# Side-chain substitutions at the interface of a minibinder and a GH32 C-terminal domain

The target, a GH32 C-terminal domain-containing protein from Paenibacillus: MSLQDLTIKPGSNVLSDISTAKAEIIAEFEIGTAVEFGFKVRSSSTQETTIGYDVLNEELFVDGTKSNAIDFHSDFAAKHQAPMKPEHERITLSIYVDWSSVEVFGNKGKTIVSDMIFPDLESRGLELYTLGGELKVVSLQINDLVSIWENETV

The starting minibinder, of 63 residues: SKFMMFKEFLANVAKRAVKPGAELSVVKKHANAKYKEMAKHIGKKDAQELADWYIEEYKRVKN

The site centres on target strands bearing Tyr96, Glu103, Phe105 and Ile112 to Met116, flanked by helical Asp75 and Phe76. The binder's first two helices lie across it. All structures are computed, and each reported effect rests on a prediction model's assessment of the interface, not on measurement. Every mutant is built on, and compared with, the running best.

## The first helix and its neighbours

The first mutant has leucine in place of Phe9, which rests on target Ser101 and Ser114 to Met116, and histidine in place of Arg16, which contacts target Tyr96 and Phe105 and forms a salt bridge with Glu103. It ranks higher and becomes the running best. Leu9 keeps target Ser114 and Met116, while His16 retains both aromatic partners and hydrogen-bonds to Glu103. Smaller side chains may seat the helix better, though neither substitution is isolated.

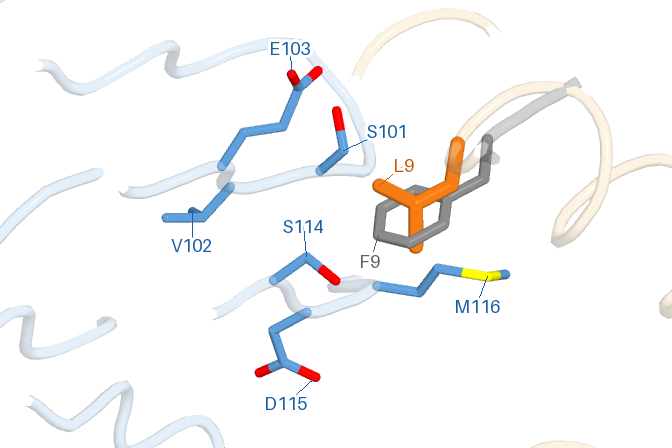
Leucine in place of Phe9 near target Ser114 and Met116, with the old side chain gray, the new one orange and target residues blue. Each close-up shows one of several predicted models, with close polar atoms joined by dashes; only those that persist from model to model count as bonds in the text.

Phenylalanine in place of Val13 comes with valine in place of Ala17. Both original residues lie against target Phe105, and Val13 also meets Glu103. By the model, binding is far less likely, and no reliable pose emerges. The added bulk probably crowds the strands.

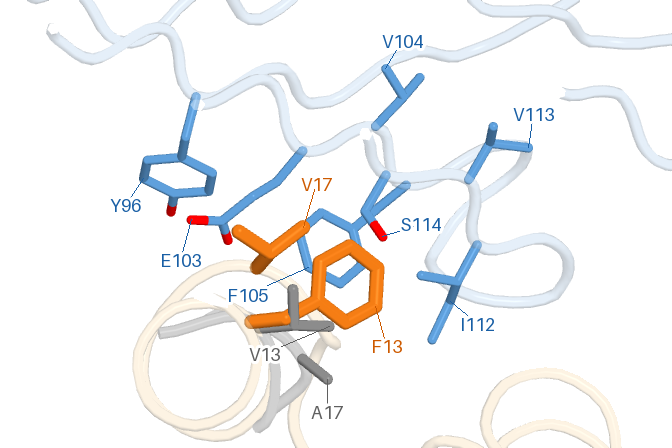
Phe13 and Val17, overlaid on the earlier pose, near target Glu103 and Phe105.

Tyrosine in place of Phe3 alters a residue without a persistent target contact. The mutant ranks higher, and Tyr3 is carried forward. It has no lasting contact either, so the interface offers no explanation.

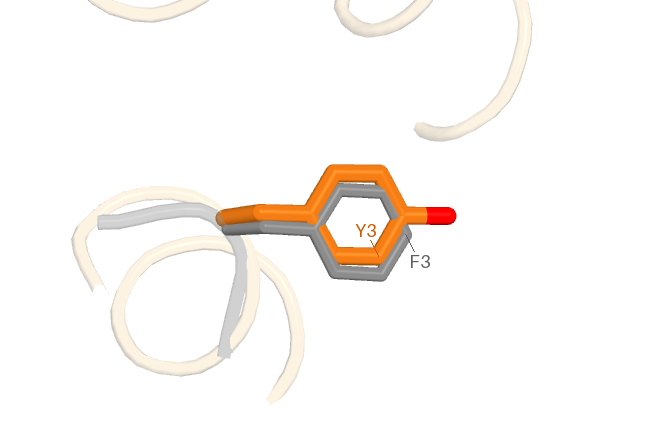
Tyrosine in place of Phe3, with no target residue near enough to draw.

## Hydrophobic contacts across the helices

Methionine in place of Phe6, serine in place of Val26 and methionine in place of Tyr54 arrive together. Phe6 sits on target Phe76 and Met116, Val26 covers target Lys110 to Ile112, and Tyr54, in the third helix, grazes that isoleucine. The mutant ranks far lower and cannot be placed with confidence. Lost nonpolar packing is a plausible cause, at the interface or within the binder.

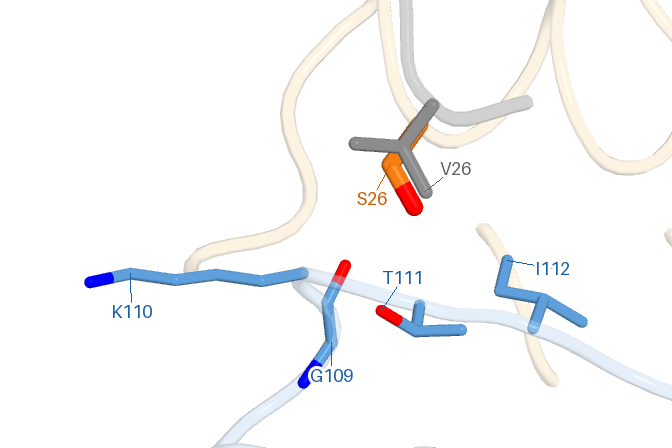
Serine in place of Val26, overlaid on the earlier pose, beside target Lys110 to Ile112.

Another mutant carries glutamate in place of Lys2, leucine in place of Phe6 and isoleucine in place of Glu37. Lys2 pairs with target Asp75 and touches Phe76; Phe6 meets target Phe76 and Met116; Glu37, in the second helix, lies on target His80 near the like-charged Asp115. Predicted binding becomes much less likely. Leu6 keeps its partners and Ile37 adds target Asp75 and Phe76, but Glu2 loses the salt bridge. Reversing a charge beside an aspartate is a reasonable suspect.

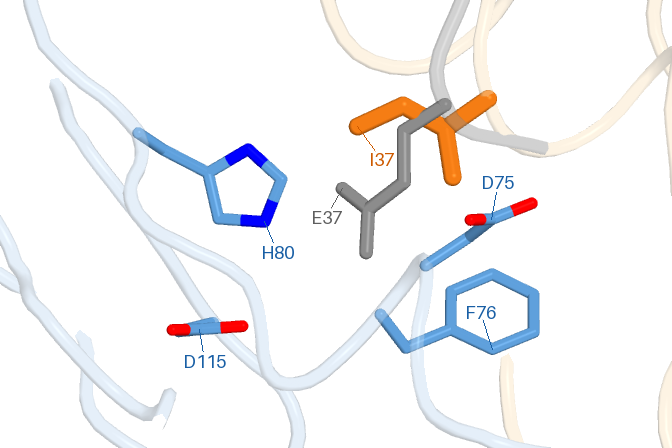
Isoleucine in place of Glu37, near target Asp75, Phe76 and His80.

## Contacts along the central strands

Tyrosine in place of Leu9 changes a residue resting on target Ser114 and Met116. This mutant ranks lower. Tyr9 reaches further, hydrogen-bonding to target Ser114 and the Asp115 backbone, yet binder Lys2 loses target Phe76 and binder Glu37 loses His80. The ring may gain local contacts at the expense of the overall fit.

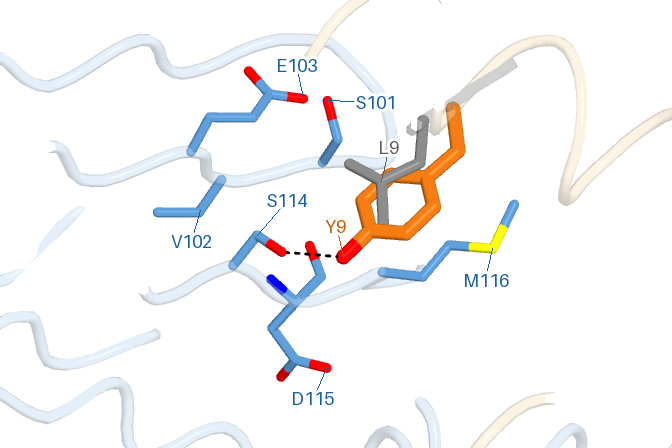
Tyrosine in place of Leu9, near target Ser114, Asp115 and Met116.

Serine in place of Asn12, which only brushes target Glu103, leaves the ranking about level, and the running best stands. Ser12 hydrogen-bonds to the glutamate, perhaps gaining little over the water it would displace.

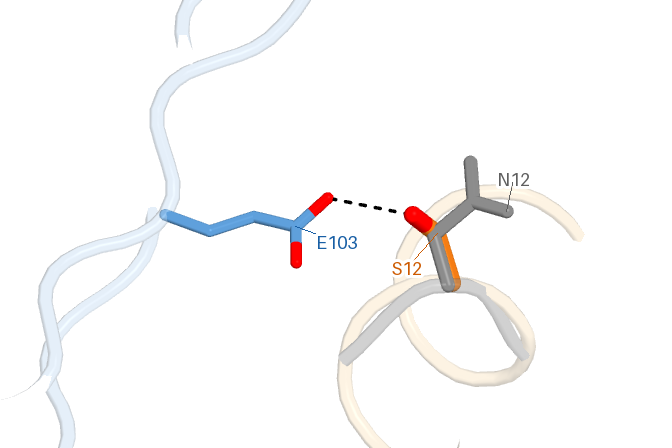
Serine in place of Asn12, beside target Glu103.

Serine in place of Asn12 then recurs with asparagine in place of Pro20, which touches target Lys108 and Gly109, and isoleucine in place of Glu49, which has no regular target partner. The model finds this mutant more likely to bind, and all three substitutions are kept. Asn20 hydrogen-bonds to target Ser94 and Tyr96 and lies on Phe105. Binder Ser12 bonds to target Glu103 and reaches Ile148, and binder Met5 and Glu8 gain target Trp149, while Leu9 leaves Ser114 and Met116. Ile49 makes no lasting contact. Since Ser12 alone was neutral, the gain presumably needs at least one of the other substitutions.

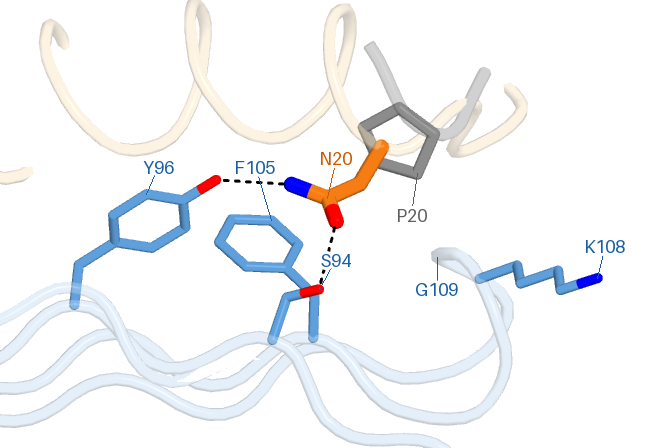
Asparagine in place of Pro20, near target Ser94, Tyr96 and Phe105.

Alanine in place of Asn20 removes the amide that bonds to target Ser94 and Tyr96. The ranking hardly moves, and Asn20 stays. Ala20 retains only target Phe105, suggesting that those hydrogen bonds contribute little.

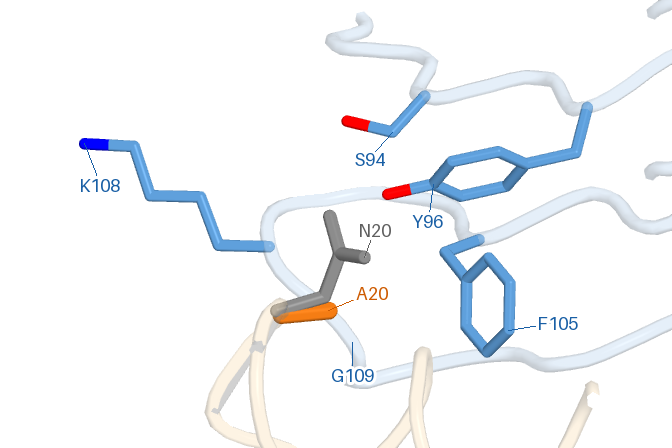
Alanine in place of Asn20, near target Ser94, Tyr96 and Phe105.

Aspartate in place of Val13, which sits on target Glu103 and Phe105, is combined with phenylalanine in place of Glu37, the neighbour of target His80. The mutant ranks far lower, with no dependable pose. Burying a carboxylate beside target Glu103 would be costly, although Phe37 may share responsibility.

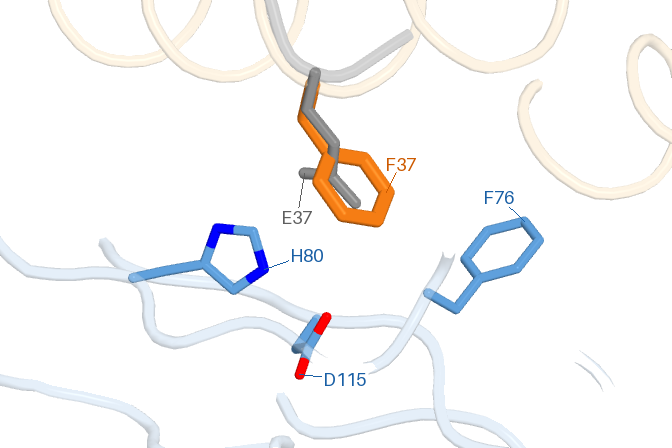
Phenylalanine in place of Glu37, overlaid on the earlier pose, near target His80 and Asp115.

## The end of the first helix

Glutamate in place of Asn20 accompanies valine in place of Ala22 and leucine in place of Ile55. Asn20 bonds to target Ser94 and Tyr96, the loop residue Ala22 touches target Gly109, and Ile55 has no stable target contact. By the model, the mutant is far less likely to bind. The pose shifts: Glu20 merely skims target Lys108, and contacts with target Ile148 and Trp149 disappear, although Val22 keeps Gly109. A bulkier loop or altered internal packing could displace the helix.

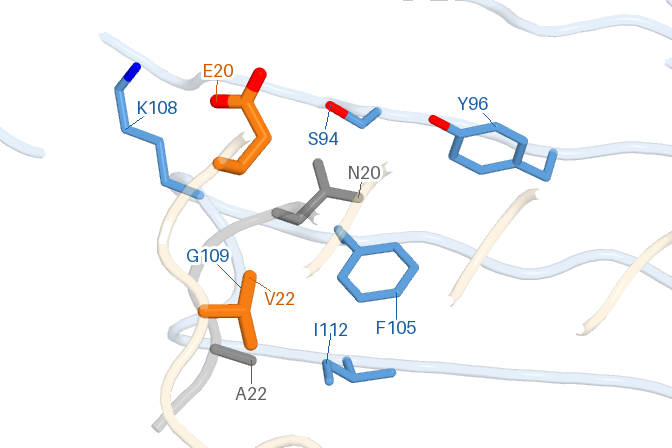
Glu20 and Val22, near target Phe105, Lys108 and Gly109.

With serine in place of Asn20, the partner of target Ser94 and Tyr96, the ranking is essentially unchanged, and the running best is retained. Like alanine, Ser20 keeps just target Phe105, again implying that the hydrogen bonds are dispensable.

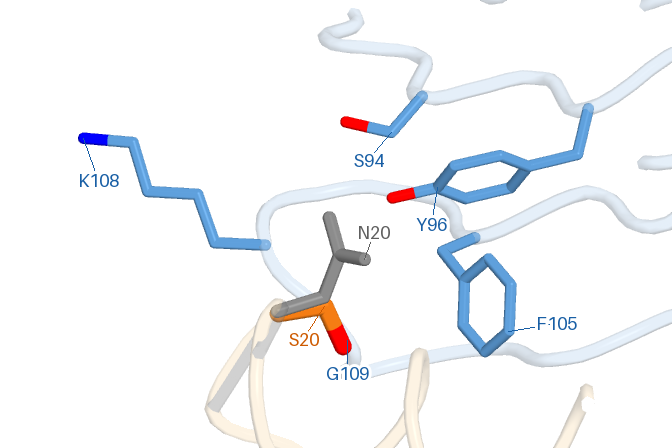
Serine in place of Asn20, near target Tyr96 and Phe105.

The next mutant combines arginine in place of Ala17, threonine in place of Asn20 and lysine in place of Tyr54. Ala17 lightly touches target Phe105 and Ile112, Asn20 bonds to target Ser94 and Tyr96, and Tyr54 grazes Ile112. It ranks far lower and yields no trustworthy pose. Position 20 has accepted other small residues, so charges introduced near nonpolar surface at 17 and 54 seem likelier causes.

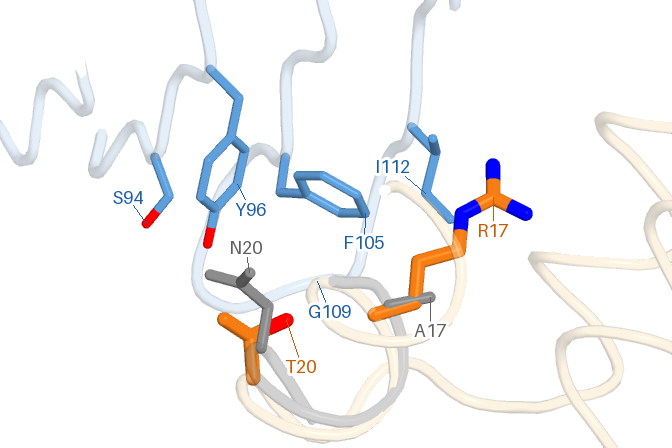
Arg17 and Thr20, overlaid on the earlier pose, near target Phe105 and Ile112.

## The flanks of the site

Lysine in place of Phe6, tryptophan in place of Lys34 and tyrosine in place of Glu37 affect residues that respectively cover target Phe76 and Met116, hydrogen-bond to target Ser114 and contact target His80. The model judges binding less likely. Tyr37 gains a bond to the target's Asp75 backbone, but Lys6 loses Phe76, Trp34 scarcely meets Ser114, and binder Lys2 loses its salt bridge. These losses apparently outweigh the gain.

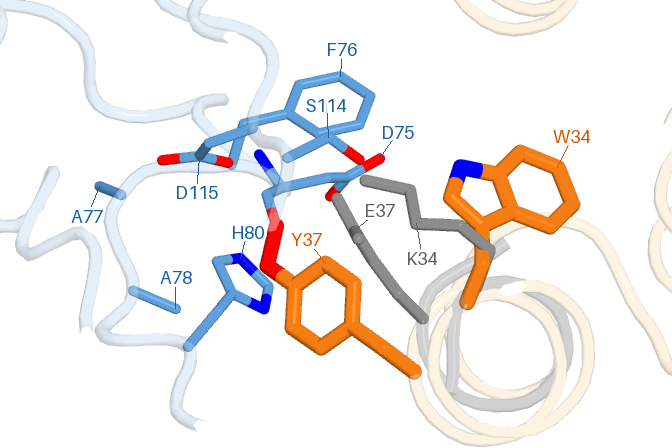
Tyr37 and Trp34, near target Asp75, His80 and Ser114.

Glutamate in place of Asn20, which bonds to target Ser94 and Tyr96, now appears alone. It ranks about the same and is not adopted. Glu20 preserves both bonds despite the nearby negative charge of target Glu24, though contacts with target Ile148 and Trp149 lapse. The earlier large drop therefore probably involved Val22 or Leu55.

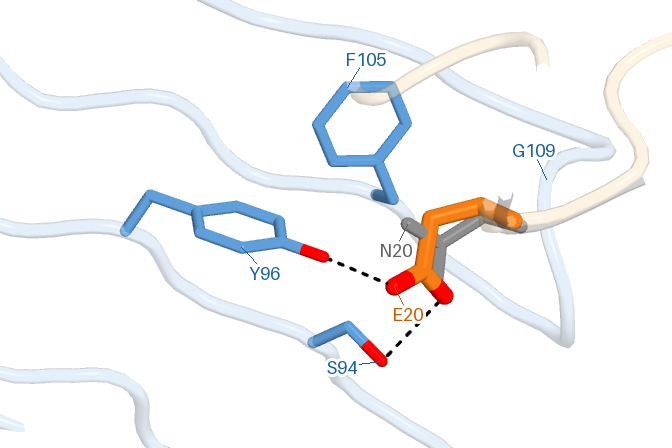
Glutamate in place of Asn20, near target Ser94, Tyr96 and Phe105.

Arginine in place of Lys2, leucine in place of Glu8 and histidine in place of Glu37 change the respective partners of target Asp75, Trp149 and His80. The predicted likelihood of binding holds roughly steady, so the running best remains. Each new residue keeps that partner, and Arg2 preserves the salt bridge, which may explain the tolerance. Binder Lys34 loses its bonds to target Ser114 without evident net cost.

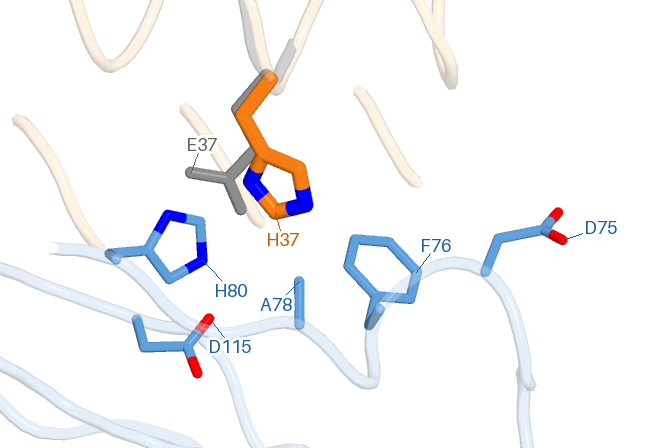
Histidine in place of Glu37, near target His80 and Asp115.

Lysine in place of Leu9 joins phenylalanine in place of Val13 and arginine in place of Asn20. Leu9 by now rests on target Glu103, Val13 on Glu103 and Phe105, and Asn20 bonds to target Ser94 and Tyr96. The mutant ranks far lower. Lys9 and Arg20 form salt bridges with target Asp98 and Glu24 respectively, but Phe13 loses target Phe105, and binder Lys2 loses Asp75 and Phe76. Bulk in the middle of the helix may disturb its seating.

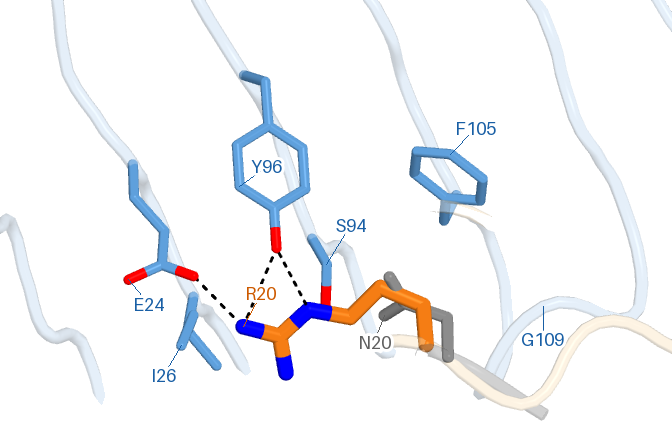
Arginine in place of Asn20, near target Glu24, Tyr96 and Phe105.

## What the target asks of a binder

The overall best design carries Tyr3, Leu9, Ser12, His16, Asn20 and Ile49. It ranks far higher than the start and has a confidently predicted interface.

Its sequence: SKYMMFKELLASVAKHAVKNGAELSVVKKHANAKYKEMAKHIGKKDAQILADWYIEEYKRVKN

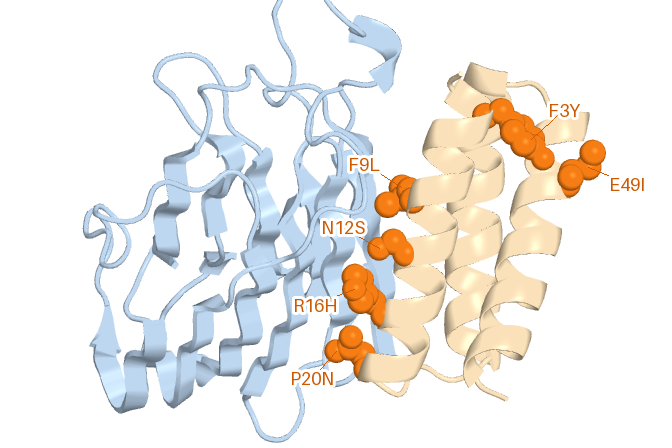
The final complex, with the target pale blue, the binder pale orange and side chains that differ from the start as orange spheres.

The predictions favor a first helix with compact side chains over the target strands: leucine rather than tyrosine at binder position 9, valine at 13, alanine at 17, and His16 against target Tyr96, Glu103 and Phe105. They also favor a positive residue at 2 for target Asp75, and nonpolar cover from binder Met5 and Phe6 over target Phe76, Met116, Phe118 and Trp149. In the second helix, Val26 packs on target Lys110 to Ile112, while His30 and Lys34 hydrogen-bond to target Ser114, and His41 to Asp75. Binder position 20 accepts asparagine, alanine, serine or glutamate.

The predictions disfavor bulk or charge at binder positions 13 and 17, an acid at 2, and replacement of Phe6, Val26 or Tyr54, although this evidence comes from combined substitutions. Extra hydrogen bonds and salt bridges are not, in themselves, expected to improve binding; preserving the fit of the whole helix appears to matter more.